# Mutations in a minibinder against a putative restriction endonuclease domain-containing protein

The target was a putative restriction endonuclease domain-containing protein from Actinomycetes.

Target sequence: MSETFDWSWLREVTAVPEITLDSYLDLPEDLSRQIEVEDGRIIHCESPSPSHQRISRNLVQAVLDATEKHDRDNHSCHEVNGELDVLFAEVPRFNYRRPDVVVYRCVPRDRGGCWKDKPIAGDVVVVAEVVFASTITEDLITKRKLYAKAGIPHYWIIRMAGDDGIAVSVERLRLSADQVYVSGGSAIRDRDLFAVQTSDPLEITVTWAQLDRGFPA

Starting binder: GLREQLELLRRMIAEAETWKAEKDPKTLYWKLMIIKHELHEVMEEVQYLIEEAERMPFGEEEERETEETISQIFASMYQLGNLIIELEAR

Predicted structure:
């Protein structure tokens, strides 16, 4: 391997300035959906598979019914969305993520500042991630630390069969007083009747059939 | 592997060529920020893969194929880097 390459030149060409909230406000929406920002730096968004998108959408639909019932009964307001930008920090460095599913308290219309009509981490009551079988442990640990540091009360991990299969397990994590996630329960397909059955943060029941909507028989 | 990085570079070059027709400076700016990040990641992976390949015993044919792929990767990284510089100069 006698050919040399100018690595220092390429490092200079590929240098990207720190990304701030002000930078983000100028970002075209279709491009913001392609990235996340960790401490002022772009990080890669994995392309979802059709099954990943289907499970995420089905989970949003199933959880929405429960939150609407809760809100009617308690005169409260929650939103359930997927693929939504959530602000984790503006300072000292800008940090936003796009979780697969977010359950959050409704954003006030009169909230000040530049992050409008989208939740901040403090608004979030449940964050859920649909993960491929191939997802490495380090990625899960990083998200777990981020969500715990942000004070998000509930973190659900939905695991797929392979990288384009049905949902096969759900692990629910609950934030303890020490800001560490502890088990809030788990479900395994063919062992447990429901994918989610919990009263915390609200009464939510999700069946495996709900997650399977749109999959071939 | 090294072949996968070459194919990724070729797709990135093809996409960036289409940005010569991009008329919105804000859109072009952000596309450039994203592709710079992606190219930086390719650079790091290629460096790792080259070091890994240098530690492996090779037959003559395998060594020749690897060296050819690396040469094509270097040419592609130069091509994309120069395209980024050109687009930024607009």
């Amino acid at each position: 391997m006698s050919e040399t390459f100018d690595w220092s030149w390429l490092r200079e060409v590929t240098a990207v300035p720190e990304i701030t909230l002000d930078s983000y406000l100028d970002l075209p929406e279709d491009l913001s959906r392609q990235i996340e920002v960790e401490d002022g730096r772009i990080i890669h968004c994995e392309s979802p598979s059709p099954s990943h998108q289907r499970i995420s959408r089905n989970l949003v639909q199933a959880v929405l019914d429960a939150t609407e019932k809760h809100d009617r009964d308690n005169h409260s307001c929650h939103e359930v969305n997927g693929e939504l930008d959530v602000l984790f920090a503006e300072v000292p460095r800008f940090n936003y993520r796009r979780p697969d599913v977010v359950v959050y308290r409704c954003v006030p219309r009169d909230r000040g500042g530049c992050w409008k009509d989208k939740p901040i981490a403090g608004d979030v009551v449940v964050v859920a991630e649909v993960v491929f079988a191939s997802t490495i442990t380090e990625d899960l640990i990083t998200k777990r630390k981020l969500y715990a540091k942000a004070g998000i009360p509930h973190y659900w991990i939905i695991r797929m069969a392979g990288d384009d299969g049905i949902a096969v397990s759900v692990e629910r994590l609950r934030l303890s007083a020490d800001q560490v996630y502890v088990s809030g329960g788990s479900a395994i397909r063919d062992r447990d009747l429901f994918a989610v059955q919990t009263s915390d943060p609200l009464e939510i029941t999700v069946t495996w059939a709900q997650l399977d909507r749109g999959f071939p028989a | 592997g090294l072949r996968e990085q070459l194919e990724l570079l070729r797709r990135m070059i093809a996409e960036a060529e289409t940005w010569k027709a991009e008329k919105d400076p804000k859109t072009l700016y952000w596309k450039l920020m994203i592709i710079k990040h992606e190219l930086h990641e390719v650079m790091e992976e290629v460096q790792y893969l080259i070091e890994e390949a240098e530690r492996m015993p090779f037959g003559e044919e395998e060594e020749r194929e690897t060296e050819e792929t690396i040469s094509q990767i270097f040419a592609s990284m130069y091509q994309l880097g120069n395209l980024i510089i050109e687009l930024e100069a607009r």

All structures and effects on binding were computed, not measured.

1. The first candidate carried E38R+H40Y in the binder's second helix, where E38 had no steady contact and H40 hydrogen-bonded to target T14. It ranked higher than the starting design and became the incumbent. R38 packed against target H44, while Y40 only grazed target T14. The arginine's longer reach may have helped, though neither mutation was tested alone.

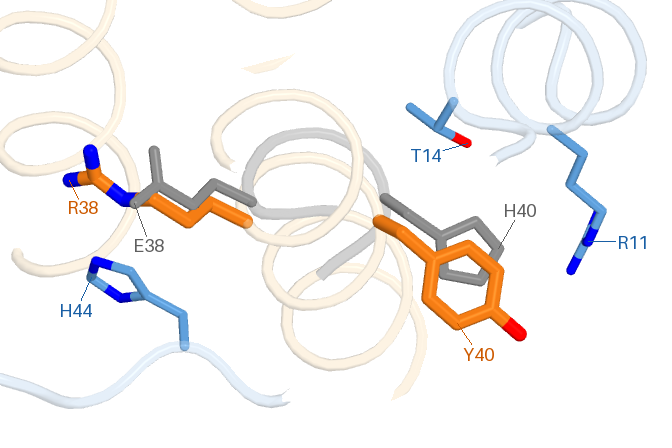
Binder mutations E38R+H40Y near target R11, T14 and H44, with old side chains gray, new ones orange and target residues blue. Throughout, dashed lines are the polar contacts of just the one model drawn; the text goes by what most predictions agree on, which may be fewer bonds.

2. H37A+M77F changed a histidine that touched target I42 and I43 and hydrogen-bonded to the I42 backbone, and a third-helix methionine lying against target F5, W7 and L10. The candidate was predicted to bind better, and both mutations were kept. A37 retained only the packing on target I42, F77 kept the methionine's partners, and binder Y40 settled onto target T14. A rigid ring plausibly suited the aromatic patch, although alanine's preference for helices could also have contributed.

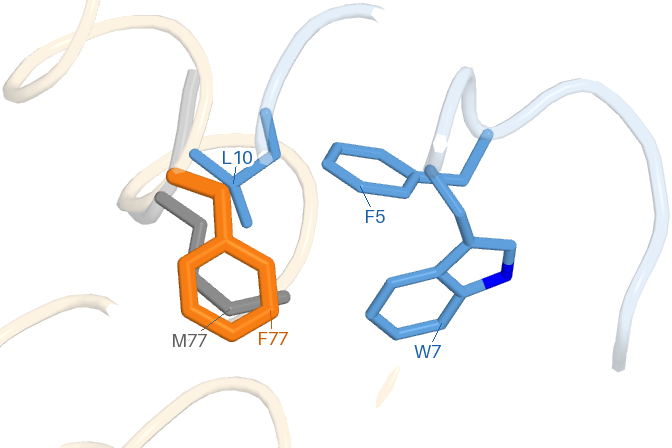
Binder M77F beside target F5, W7 and L10.

3. Next came E41W+F77W. Binder E41 skimmed target I42, I43 and H44, and F77 sat against target F5, W7 and L10. This candidate ranked lower than the incumbent. W41 gained no real contact, W77 traded target W7 for W9, and binder F74 and Y78 each lost an aromatic partner. The larger ring at 77 may have crowded its neighbours.

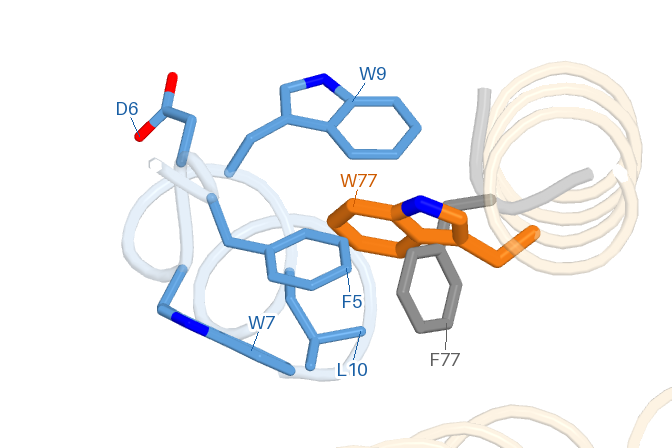
Binder F77W with target F5, D6, W7, W9 and L10.

4. In Y29R+V46L, both second-helix residues had been peripheral: Y29 had no steady contact and V46 only brushed target W7. The pair was predicted to improve binding and was carried forward. R29 formed a salt bridge with target D26, and neighbouring binder W30 gained packing and a backbone hydrogen bond with that same aspartate. Since L46 made no lasting contact, the new charge pair was the likelier cause.

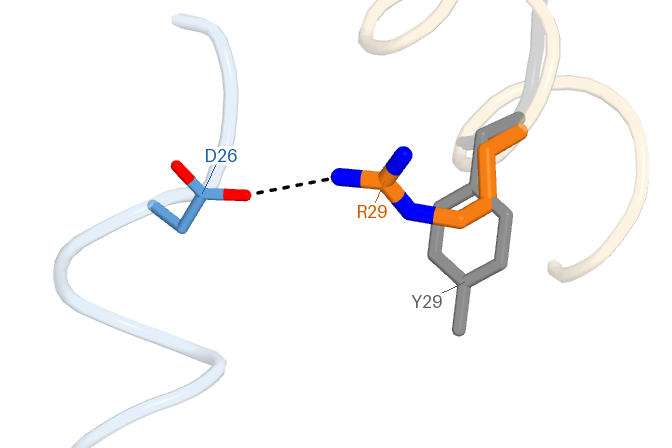
Binder Y29R and target D26.

5. L39Y+I85V altered two aliphatic binder residues, L39 against target L10 and T14, and I85 against target W9 and V13. The result was expected to be a much weaker binder. Y39 kept the leucine's partners, but binder Y40 left target T14, and the shorter V85 no longer reached target W9. Excess bulk at 39, lost packing at 85, or both could have been responsible.

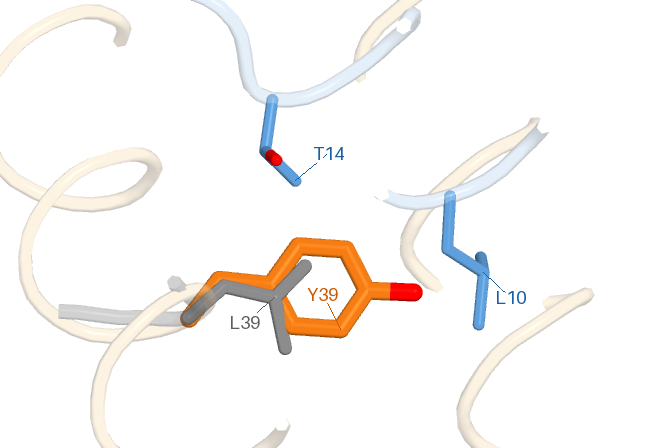
Binder L39Y with target L10 and T14.

6. T27F+W30M replaced a threonine at the fringe of target P28 and L31, and the tryptophan that spanned target I19, S23, D26, L27 and P28. It ranked far lower. F27 reached target L31, and M30 touched only target L27, P28 and L31. Binder K26 and R29 both lost their salt bridges to target D26, suggesting that the broad indole had helped hold this region together.

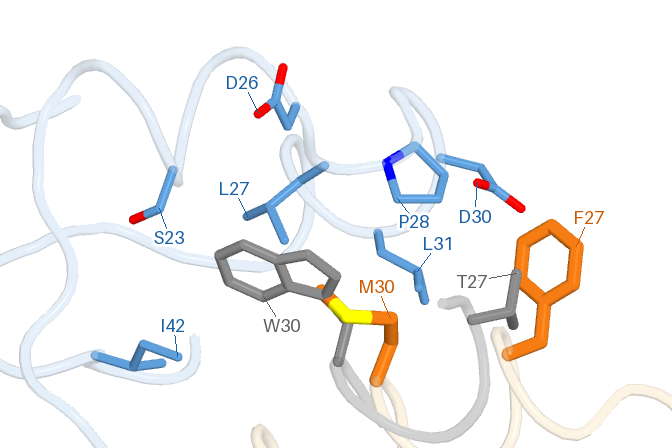
Binder T27F+W30M among target S23, D26, L27, P28, D30, L31 and I42.

7. T27Y+W30S changed the same marginal threonine and widely contacting tryptophan. This candidate was predicted to bind worse than the incumbent. S30 touched only target P28, and binder R29 lost its salt bridge. Y27, however, packed on target P28, D30 and L31 and hydrogen-bonded to D30, which may have partly offset the missing indole.

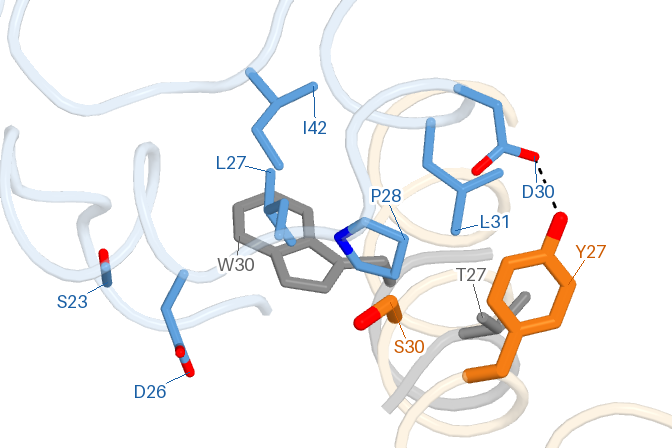
Binder T27Y+W30S among target S23, D26, L27, P28, D30, L31 and I42.

8. I34Y+F77Y put tyrosines where binder I34 had packed on target L31 and I35, and F77 on target F5, W7 and L10. Binding was predicted to be greatly impaired. Y34 added hydrogen bonds with target Q34 and H44, but binder W30 lost its hold on target D26. Y77 hydrogen-bonded to the target L10 backbone and touched W9, leaving F5 and W7. The new polar contacts apparently did not repay the disturbed packing.

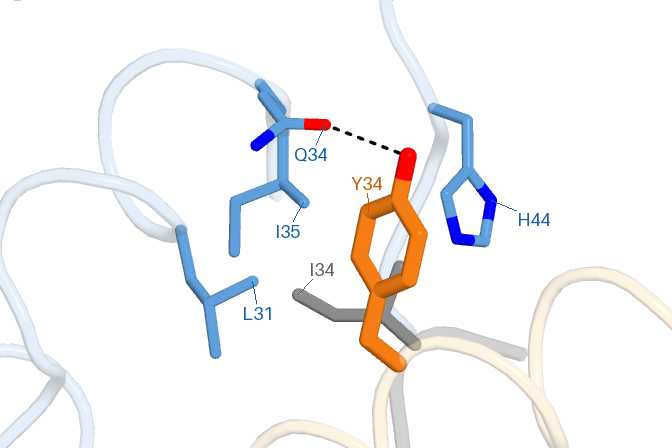
Binder I34Y with target L31, Q34, I35 and H44.

9. F74Y+N82D lay in the third helix, with F74 against target E3, F5 and W7, and N82 just grazing target W9. The candidate ranked about level with the incumbent and was not adopted. Y74 kept the same partners and D82 stayed marginal, so the ring at 74 seemed to have room for a hydroxyl.

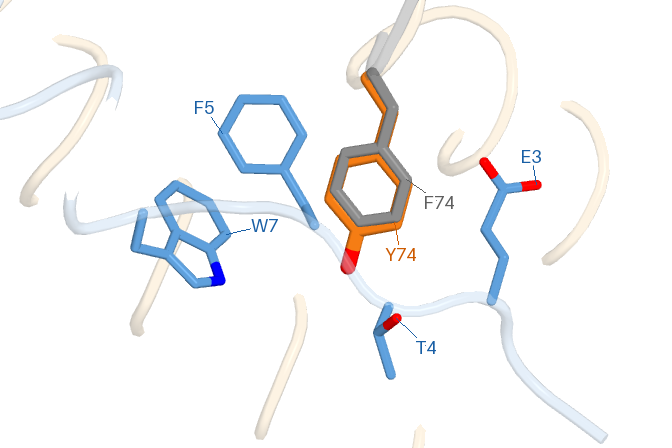
Binder F74Y beside target E3, T4, F5 and W7.

10. K36M+G81F replaced a lysine that packed on target T14 and V16 and hydrogen-bonded to the target A15 backbone, and a glycine lightly touching target W9 and V13. The candidate was predicted to bind far worse. M36 preserved the packing but not the hydrogen bond, and F81 met target V13. Binder L39 also lost target L10, and W30 lost target D26. Either the missing amine or a ring wedged into a narrow gap could have unsettled the fit.

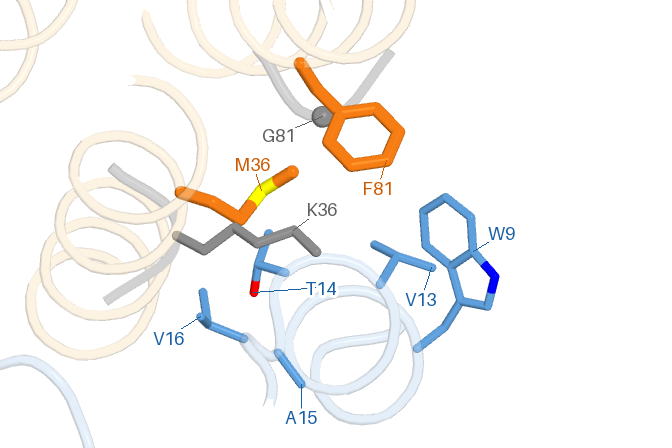
Binder K36M+G81F with target W9, V13, T14, A15 and V16.

11. Before K26R+Q47M, binder K26 formed a salt bridge with target D26, and Q47 rested on target W7. Predicted binding was essentially unchanged, and the incumbent stayed. R26 packed on target D26 and P28 without the salt bridge, while M47 added target R11. Extra packing may have balanced the lost charge pair.

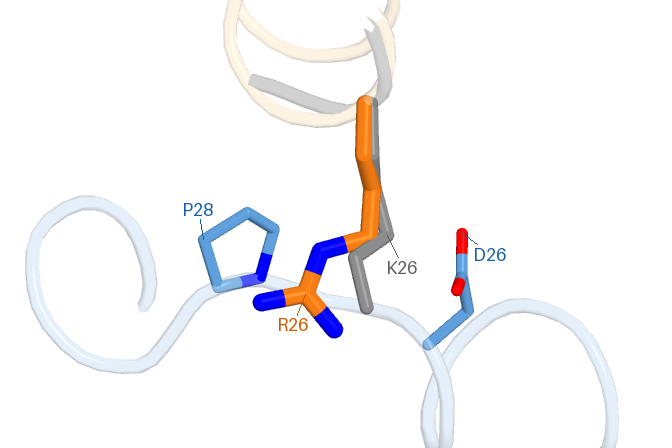
Binder K26R beside target D26 and P28.

12. W30Y+Y78R changed the tryptophan spread over target I19, S23 and D26 to P28, and a tyrosine that packed on target F5 and W9 and hydrogen-bonded to the D6 backbone. A much weaker binder was expected from this pair. Y30 hydrogen-bonded to target D26 but missed I19 and S23, and binder R29 again lost its salt bridge. R78 paired with target E3 and left W9. Even another aromatic at 30 seemed unable to replace the indole, though R78 may have shared the blame.

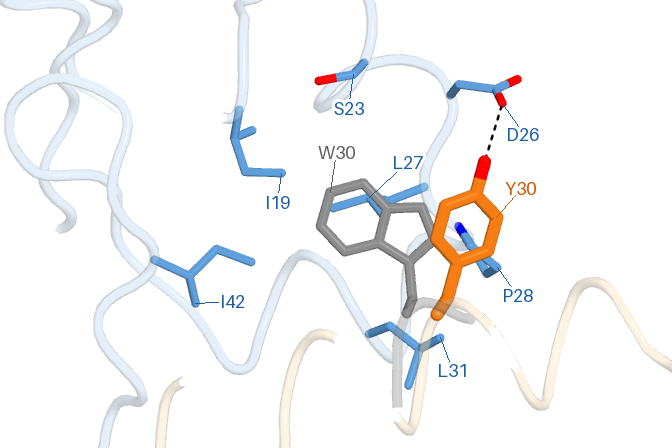
Binder W30Y among target I19, S23, D26, L27, P28, L31 and I42.

13. With M33I+F74M, the outgoing residues were a methionine on target V16 and the phenylalanine on target E3, F5 and W7. The candidate ranked far below the incumbent. I33 still touched target V16, but M74 lost target W7, as did binder F77, and binder Y78 lost target F5. Removing the ring probably loosened the aromatic cluster, although a cost from branched I33 could not be excluded.

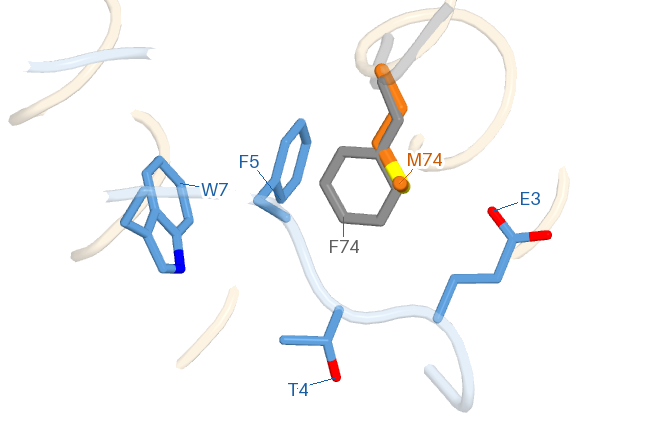
Binder F74M beside target E3, T4, F5 and W7.

14. E67A+Y78S shortened a glutamate that skimmed target M1 and the tyrosine that engaged target F5, W9 and the D6 backbone. The candidate was predicted to bind about as well as the incumbent, which was retained. A67 packed on target M1, while S78 made only glancing contacts. The contacts did not readily explain this tolerance; Y78 was perhaps dispensable, unless A67 compensated.

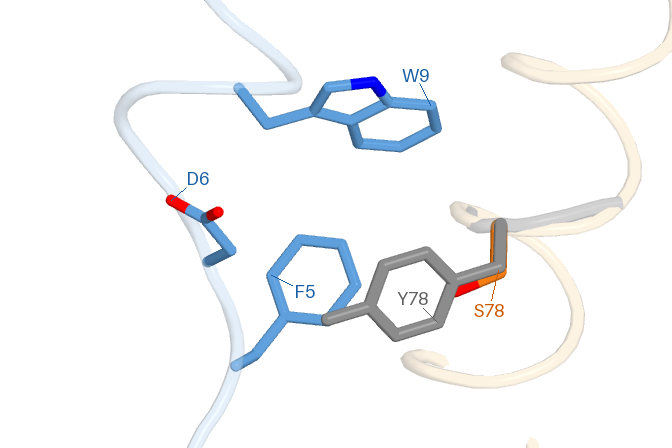
Binder Y78S with target F5, D6 and W9.

15. W30M+I85F combined replacement of the tryptophan over target I19, S23 and D26 to P28 with replacement of the isoleucine on target W9 and V13. It was predicted to impair binding severely. M30 touched only target L31, both salt bridges to target D26 disappeared, and F85 found no steady partner. Packing was lost at both sites, so either could have contributed.

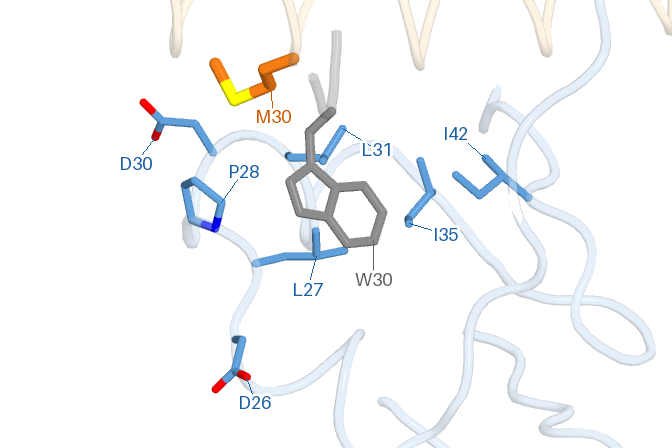
Binder W30M among target D26, L27, P28, D30, L31, I35 and I42.

The best design was candidate 4, carrying Y29R+H37A+E38R+H40Y+V46L+M77F. It ranked far higher than the start, with a confidently predicted interface.

Final binder: GLREQLELLRRMIAEAETWKAEKDPKTLRWKLMIIKARLYEVMEELQYLIEEAERMPFGEEEERETEETISQIFASFYQLGNLIIELEAR

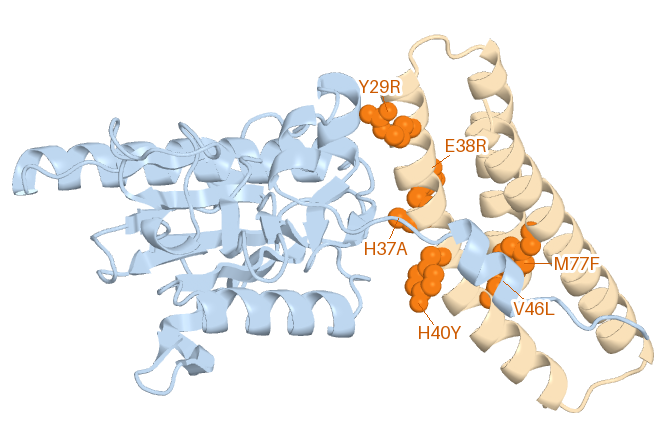
The final complex, with the target pale blue, the binder pale orange and the mutated side chains as orange spheres.

The predictions favored a binder that covers two hydrophobic regions of this target, though paired mutations make each preference an inference. Around target I19 to P28, they favored tryptophan at binder 30, with basic residues at 26 and 29 facing target D26; every candidate lacking W30 ranked lower. Against target F5, W7 and L10, they favored phenylalanine or tyrosine at binder 74 and phenylalanine at 77.

Elsewhere, the favored design kept aliphatic side chains at binder 34, 39 and 85, and a lysine at 36 that could reach the target A15 backbone. It also had alanine at 37, arginine at 38 against target H44, and tyrosine at 40 on target T14. Binder 47, 67, 78 and 82 appeared more tolerant. The predictions argued against larger rings at binder 77, methionine at 74, new aromatic bulk at 34, 39, 81 or 85, and hydrogen bonds gained at the expense of existing packing.